# Mutating a minibinder against the molybdopterin synthase sulfur carrier subunit

The target is the molybdopterin synthase sulfur carrier subunit from Bacillales.

Target sequence: MESKIKVLCFADLGEKLGRSLEIPAETDLTAAELRQRVIKLYPQFQSDLQSCLIAVNQEYATGETMVNTGDEIAFIPPVSGG

Starting binder sequence: PYLALVAAVDPGSVEGVRRVLFTLLRAAQYPVKYGPQDSFTPESRDLYEAMKRLHRIIQANPRIRRRLRGHAELLDLLIKILRRMEERAAAQ

Co-folded model of the target and the binder:
Amino acid sequence: MESKIKVLCFADLGEKLGRSLEIPAETDLTAAELRQRVIKLYPQFQSDLQSCLIAVNQEYATGETMVNTGDEIAFIPPVSGG
Amino acid sequence: PYLALVAAVDPGSVEGVRRVLFTLLRAAQYPVKYGPQDSFTPESRDLYEAMKRLHRIIQANPRIRRRLRGHAELLDLLIKILRRMEERAAAQ
């Protein structure tokens, strides 16, 4: 059975990609690698995905933060002026 | 300053609440990104308290909650992130 990482997409990103994604993950990934996998699945939203902050278990992550199945992952788009 | 913005908002005004919400959301994305030294400053505490109060205002009004659902959900996440930052700062 293939392991999957659940990714939550907030605000406008959620409207574009869906509020919850499941990304196949066979090995441990960094947050940067996870971003690239999501971009490969949704290349039309590459710009949006590159500009997002990533949070892992309610903490902001760097590109080097490790991500595992069972972690709560959030993609947070920049909030525009409204 | 952020608590003052929330204190001044008309809690029944969708547009008023929306403007304050976006102000707080933008602020929460920047201070937490820079937070190595004193990652939970007095300004961060003011913002954190303001965000919690605005969240209560939004949740108390079903029409506003429905109209602002996507960004209210983001507000809730950022509150949790700031709580974790406060806990880490206190542990150091």

Every structure and binding outcome here comes from computation, not from experiment.

1. What do Q29R in helix 2 and M85R in helix 4 do to the starting binder? Prediction: The mutant ranks better and becomes the parent. R29 keeps glutamine's contact with target L53 and hydrogen bond to the P77 backbone, trades a backbone bond at V79 for one at S51, and lies along I76, P77 and P78. Binder R85 makes no lasting contact, so the longer reach at 29 is the likelier cause, though neither mutation is tested alone.

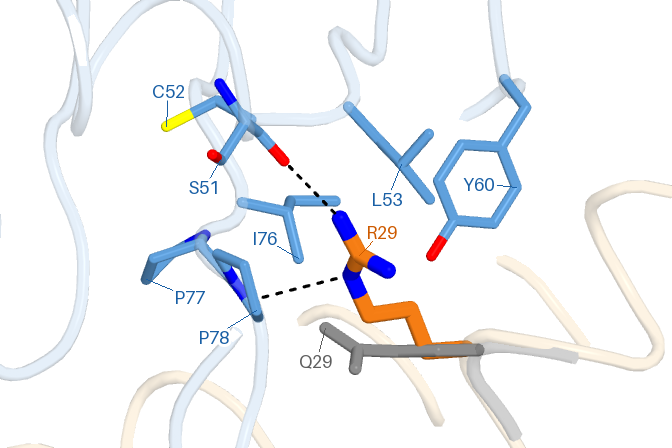
Q29R near target S51, L53 and P77, with the old side chain gray, the new one orange and target residues blue. Each close-up shows one of several predicted models, with close polar atoms joined by dashes; the text counts only contacts that most of the models share.

2. How do R29N and V32L, both in helix 2, fare? Prediction: Binding is predicted to be weaker, and the parent stays. The short asparagine still bonds to the target's P77 backbone but loses S51, L53, I76 and P78. Binder L32 meets target Y60 more fully than valine does, apparently without making up the loss.

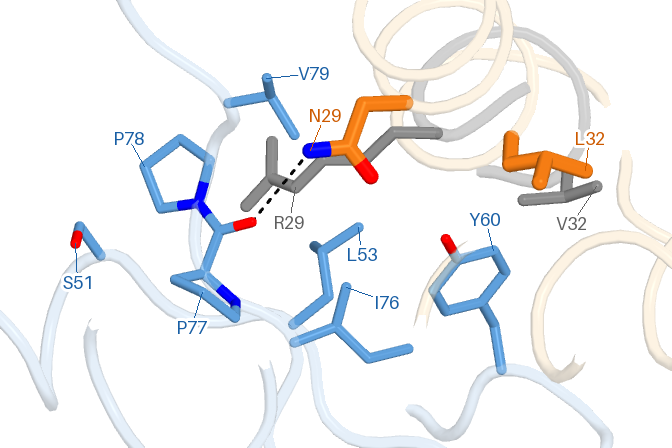
R29N and V32L beside target S51, L53, Y60 and P77.

3. What if helix 4 takes L77Q and I81V? Prediction: This mutant ranks far lower and is dropped. In the parent, L77 rests against target F10 and I76, and I81 against target Q58 and Y60. The mutant cannot be placed reliably, so its contacts are unknown. A polar amide on a hydrophobic patch, with a shortened neighbor, plausibly undermines the packing.

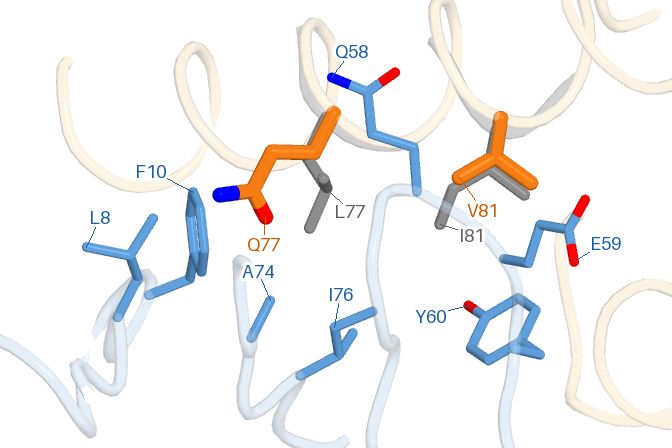
L77Q and I81V laid onto the parent's pose, near target F10, Q58, Y60 and I76.

4. What follows from F22S and R29E in helix 2? Prediction: The pair is computed to be highly unfavorable and is not kept. Serine only grazes target V79, where phenylalanine lay snugly. Glutamate touches target P78 and bonds to the V79 backbone, but gives up S51, L53, I76 and P77. Both shorter side chains probably bury less of this largely nonpolar surface.

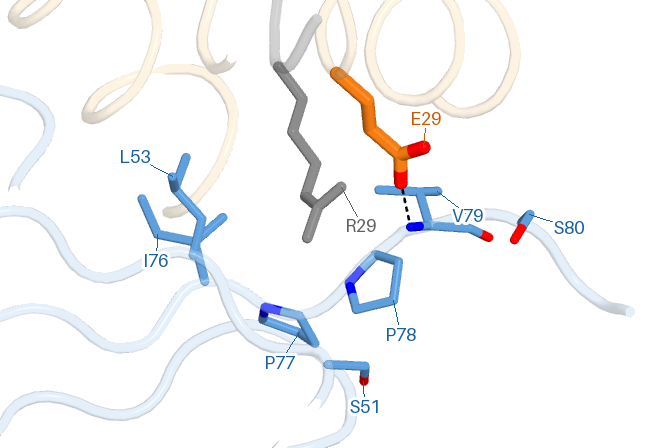
R29E among target S51, L53, P78 and V79.

5. How does the parent respond to K33R in helix 2 and L74F in helix 4? Prediction: The mutant ranks far worse, so the parent stands. Neither residue at 33 holds a target contact. F74 retains leucine's partners, target F10 and I76, and adds A11, P77 and V79. These contacts do not explain the drop, though the ring may be too bulky to seat well.

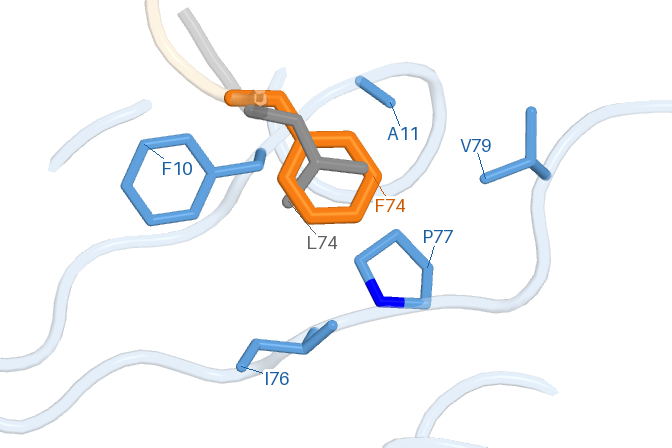
L74F with target F10, A11, I76, P77 and V79.

6. What comes of F22Y and V32I in helix 2? Prediction: Binding is predicted to be stronger, and this mutant is the new parent. Tyrosine keeps a ring against target V79, while the larger isoleucine settles onto target Y60, which valine only brushed. Binder K33, H71 and L78 gain contacts with target Y60, V79 and I76, respectively, although R29 loses its bond to target P77 and I81 leaves target Y60. Fuller nonpolar packing may explain the gain, which belongs to the pair.

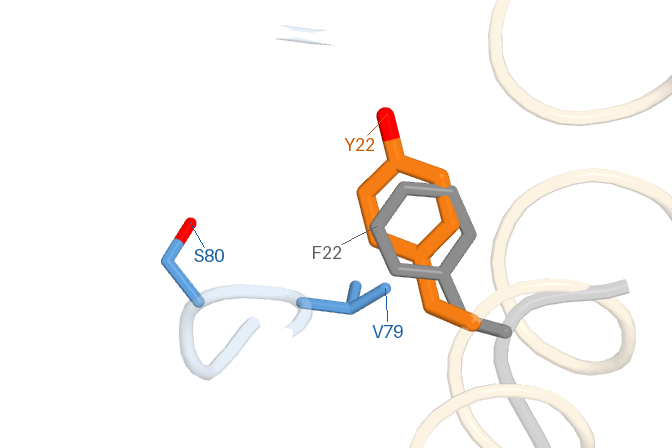
F22Y next to target V79 and S80.

7. Do L25I in helix 2 and L77F in helix 4 change the ranking? Prediction: They are predicted to be neutral, and the parent is retained. Position 25 touches target V79 either way. F77 keeps target F10 and I76 and extends to A55, Q58 and A74. Losses elsewhere, including binder I32 against target Y60, may cancel that wider coverage.

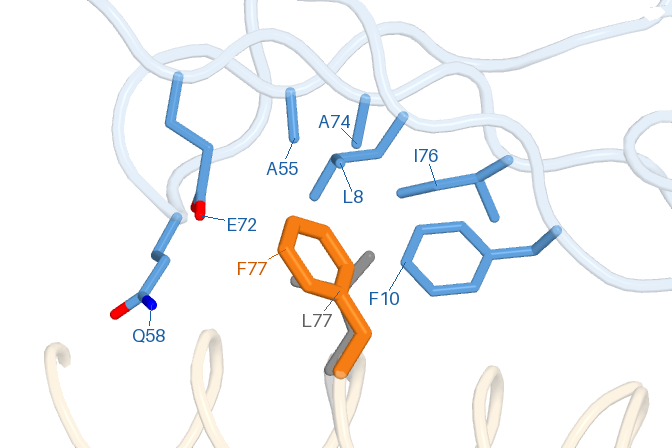
L77F facing target F10, A55, Q58, A74 and I76.

8. What about R29N with L77Y? Prediction: The combination ranks far lower and is discarded. N29 loses the bond to target S51 and the contact with P78, and hardly reaches L53. Y77 covers the same target residues as F77 did. Its hydroxyl may be costly to bury, but that cannot be separated from the loss of arginine.

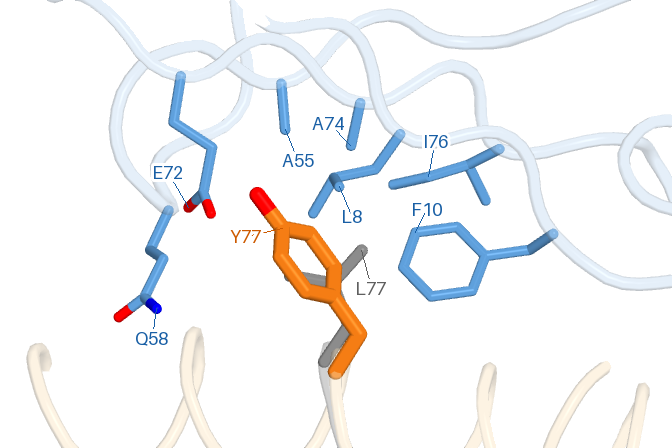
L77Y against target F10, A55, Q58, A74 and I76.

9. Where does K33M in helix 2 rank when paired with L77W? Prediction: It ranks far worse, leaving the parent in place. Methionine touches target L53 and Y60, as lysine does. Tryptophan keeps target F10 and I76, adds A55, Q58 and A74, and hydrogen-bonds to E72, while binder L78 loses target I76. The large ring may displace its helix, though the contacts alone do not account for so steep a fall.

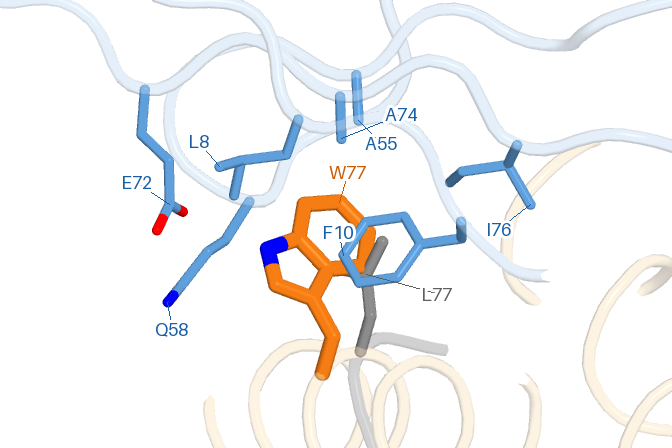
L77W near target F10, A55, E72 and I76.

10. What is the effect of Y22V and K33W? Prediction: They are predicted to be strongly deleterious and are set aside. Valine merely skims target V79, and tryptophan holds neither of lysine's partners, target L53 and Y60. Binder I32 and H71 lose their contacts too. One side chain seems too small for its site, and the other poorly shaped for it.

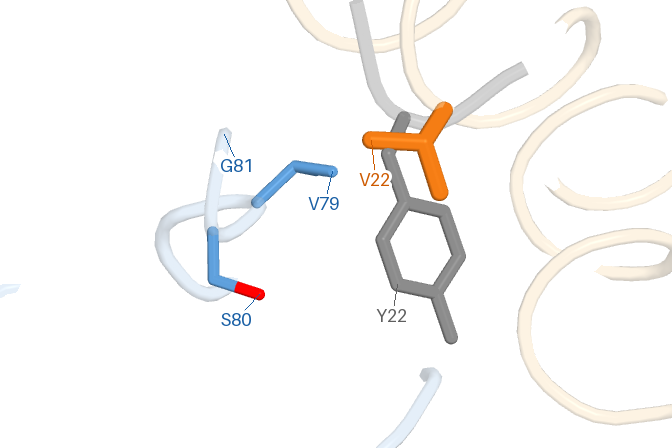
Y22V beside target V79, S80 and G81.

11. How do R29F and I32L compare with the parent? Prediction: Their predicted binding is much weaker, so neither is kept. Phenylalanine lies against target L53, P77 and P78, but its ring cannot donate arginine's hydrogen bond to the S51 backbone. Leucine, branched differently from isoleucine, makes only glancing contact with target Y60 here. Both losses may matter.

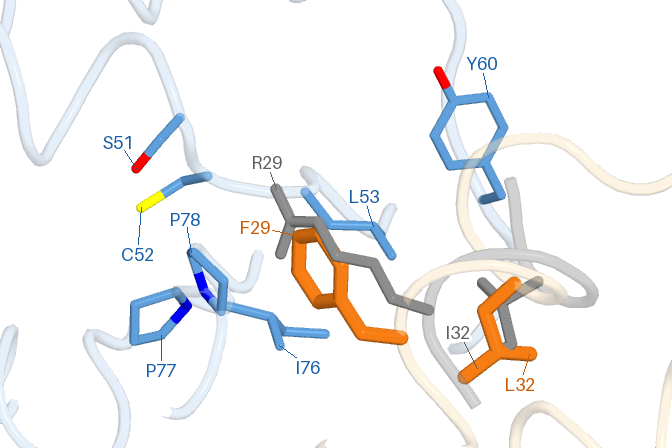
R29F and I32L with target S51, L53, Y60 and P78.

12. What happens when R29M joins H71Y in helix 4? Prediction: The result is computed to be unfavorable, and the parent remains. Tyrosine keeps histidine's contacts with target A11 and V79 and adds a hydrogen bond to D12. Methionine touches target I76 instead of S51, L53 and P78, a change that may outweigh the new bond.

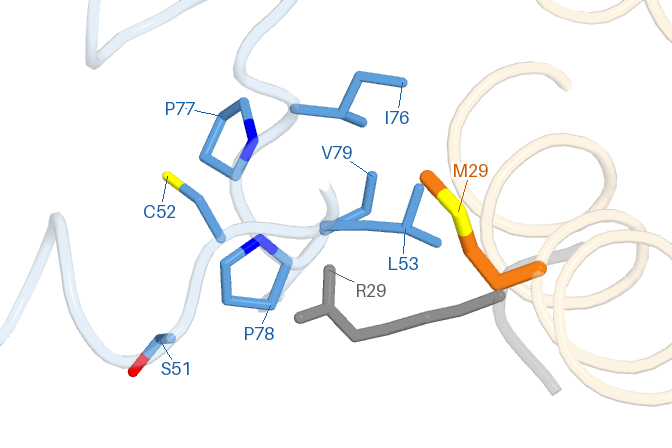
R29M near target S51, L53, I76 and P78.

13. What do R69P and E73M do in helix 4? Prediction: The mutant ranks lower and is not carried forward. Proline removes a positive charge that sat near target R19. Methionine keeps glutamate's contact with target F10 but forfeits its salt bridge to R19. That loss, or strain from proline in a helix, may exceed any relief from repulsion.

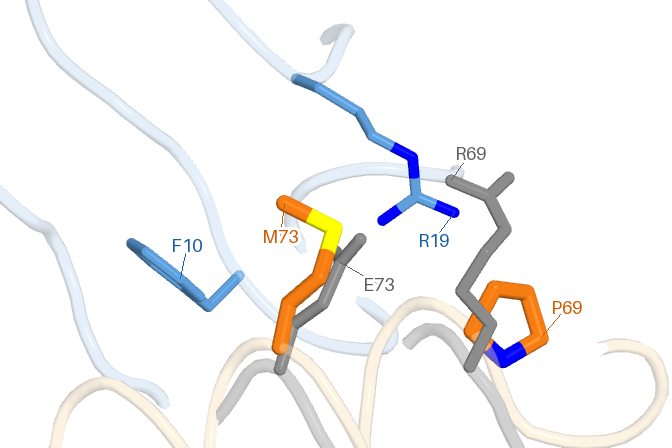
R69P and E73M by target F10 and R19.

14. How does Y22E fare alongside R29Q? Prediction: The pair ranks far worse and is dropped. Glutamate still touches target V79, but a charged group is probably a poorer partner for valine than a ring. Glutamine keeps target L53 and bonds to the P77 backbone instead of S51, losing P78. Binder H71 also comes away from target A11 and V79.

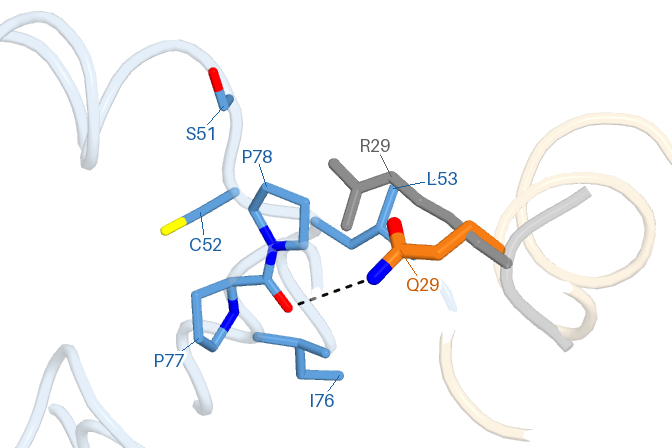
R29Q beside target S51, L53, P77 and P78.

15. What if helix 2 carries R26E and R29N? Prediction: This is computed to be very unfavorable, and the parent is unchanged. Position 26 moves from target V79 to S80 and bonds to the G81 backbone. N29 makes only faint contacts, without the bond to target S51, and binder Y22 loses target V79. The new hold on the target's flexible-looking tail seems a poor exchange.

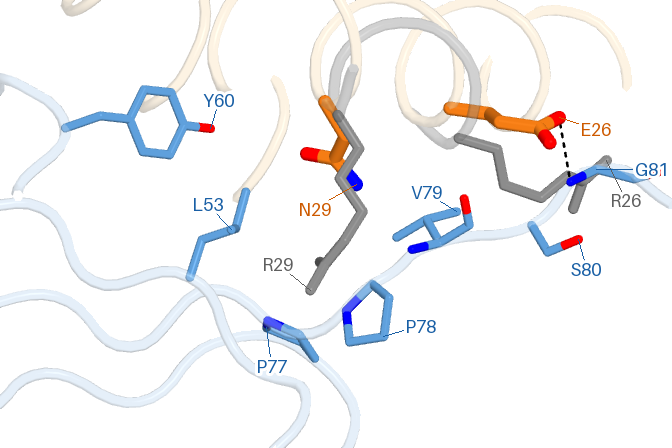
R26E and R29N near target L53, V79, S80 and G81.

16. What results from R29Q together with R84S in helix 4? Prediction: Binding is predicted to be far weaker, so the parent stays. Binder R84 bonds to the target's N57 backbone, lies along Q58 and E59, and forms a salt bridge with E59, whereas serine scarcely reaches Q58. Q29 only brushes target P77, P78 and V79. Each helix appears to lose a polar anchor.

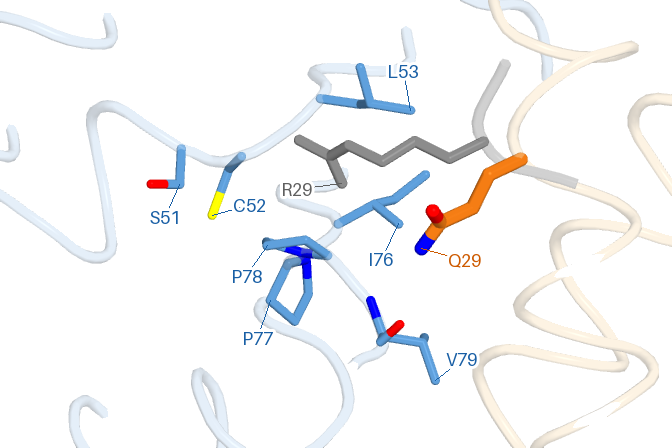
R29Q with target S51, P77, P78 and V79.

17. Where do R26M and R29H leave the binder? Prediction: It ranks far lower, and neither mutation is adopted. Methionine keeps target V79 and spreads to S80 and G81. Histidine preserves contact with target L53 and P78 but lacks the bond to S51. That bond may matter, although the removal of R26 could also contribute.

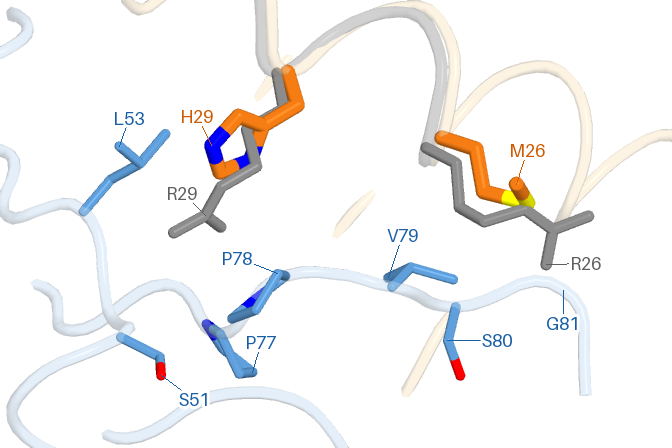
R26M and R29H among target S51, L53, P78 and V79.

The best design overall is mutant 6, which carries F22Y, Q29R, V32I and M85R. It ranks far better than the starting binder, and its interface is modelled with confidence.

Final binder sequence: PYLALVAAVDPGSVEGVRRVLYTLLRAARYPIKYGPQDSFTPESRDLYEAMKRLHRIIQANPRIRRRLRGHAELLDLLIKILRRREERAAAQ

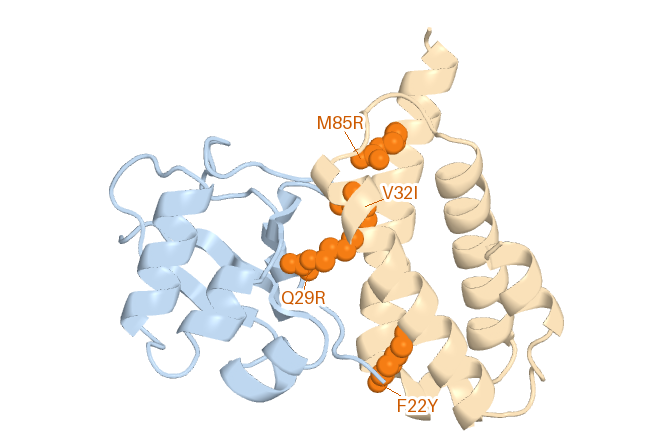
The final complex, with the target pale blue, the binder pale orange and side chains that differ from the start as orange spheres.

What does this target want from a binder? Because the mutations come in pairs, preferences at single positions are inferences. On binder helix 2, the predictions favor arginine at 29, long enough to lie across target L53 and P78 while bonding to the S51 backbone. Every mutant that replaces it ranks lower. They also favor an aromatic ring at 22, joining L25 and R26 around target V79, and isoleucine at 32 with lysine at 33 against target Y60.

On binder helix 4, the predictions favor leucines at 74 and 77 over target F10 and I76, with phenylalanine apparently tolerated at 77. Binder H71, L78, K80 and I81 extend this surface. Complementary charges border it: binder E73 pairs with target R19, and binder R84 and R88 with target E59.

The predictions disfavor mutants with small or acidic residues at 22, phenylalanine at 74, or glutamine, tyrosine or tryptophan at 77, as well as those that remove the salt bridges at 73 or 84. Added contacts alone are a poor guide, since several mutants with larger side chains touch more of the target yet rank worse.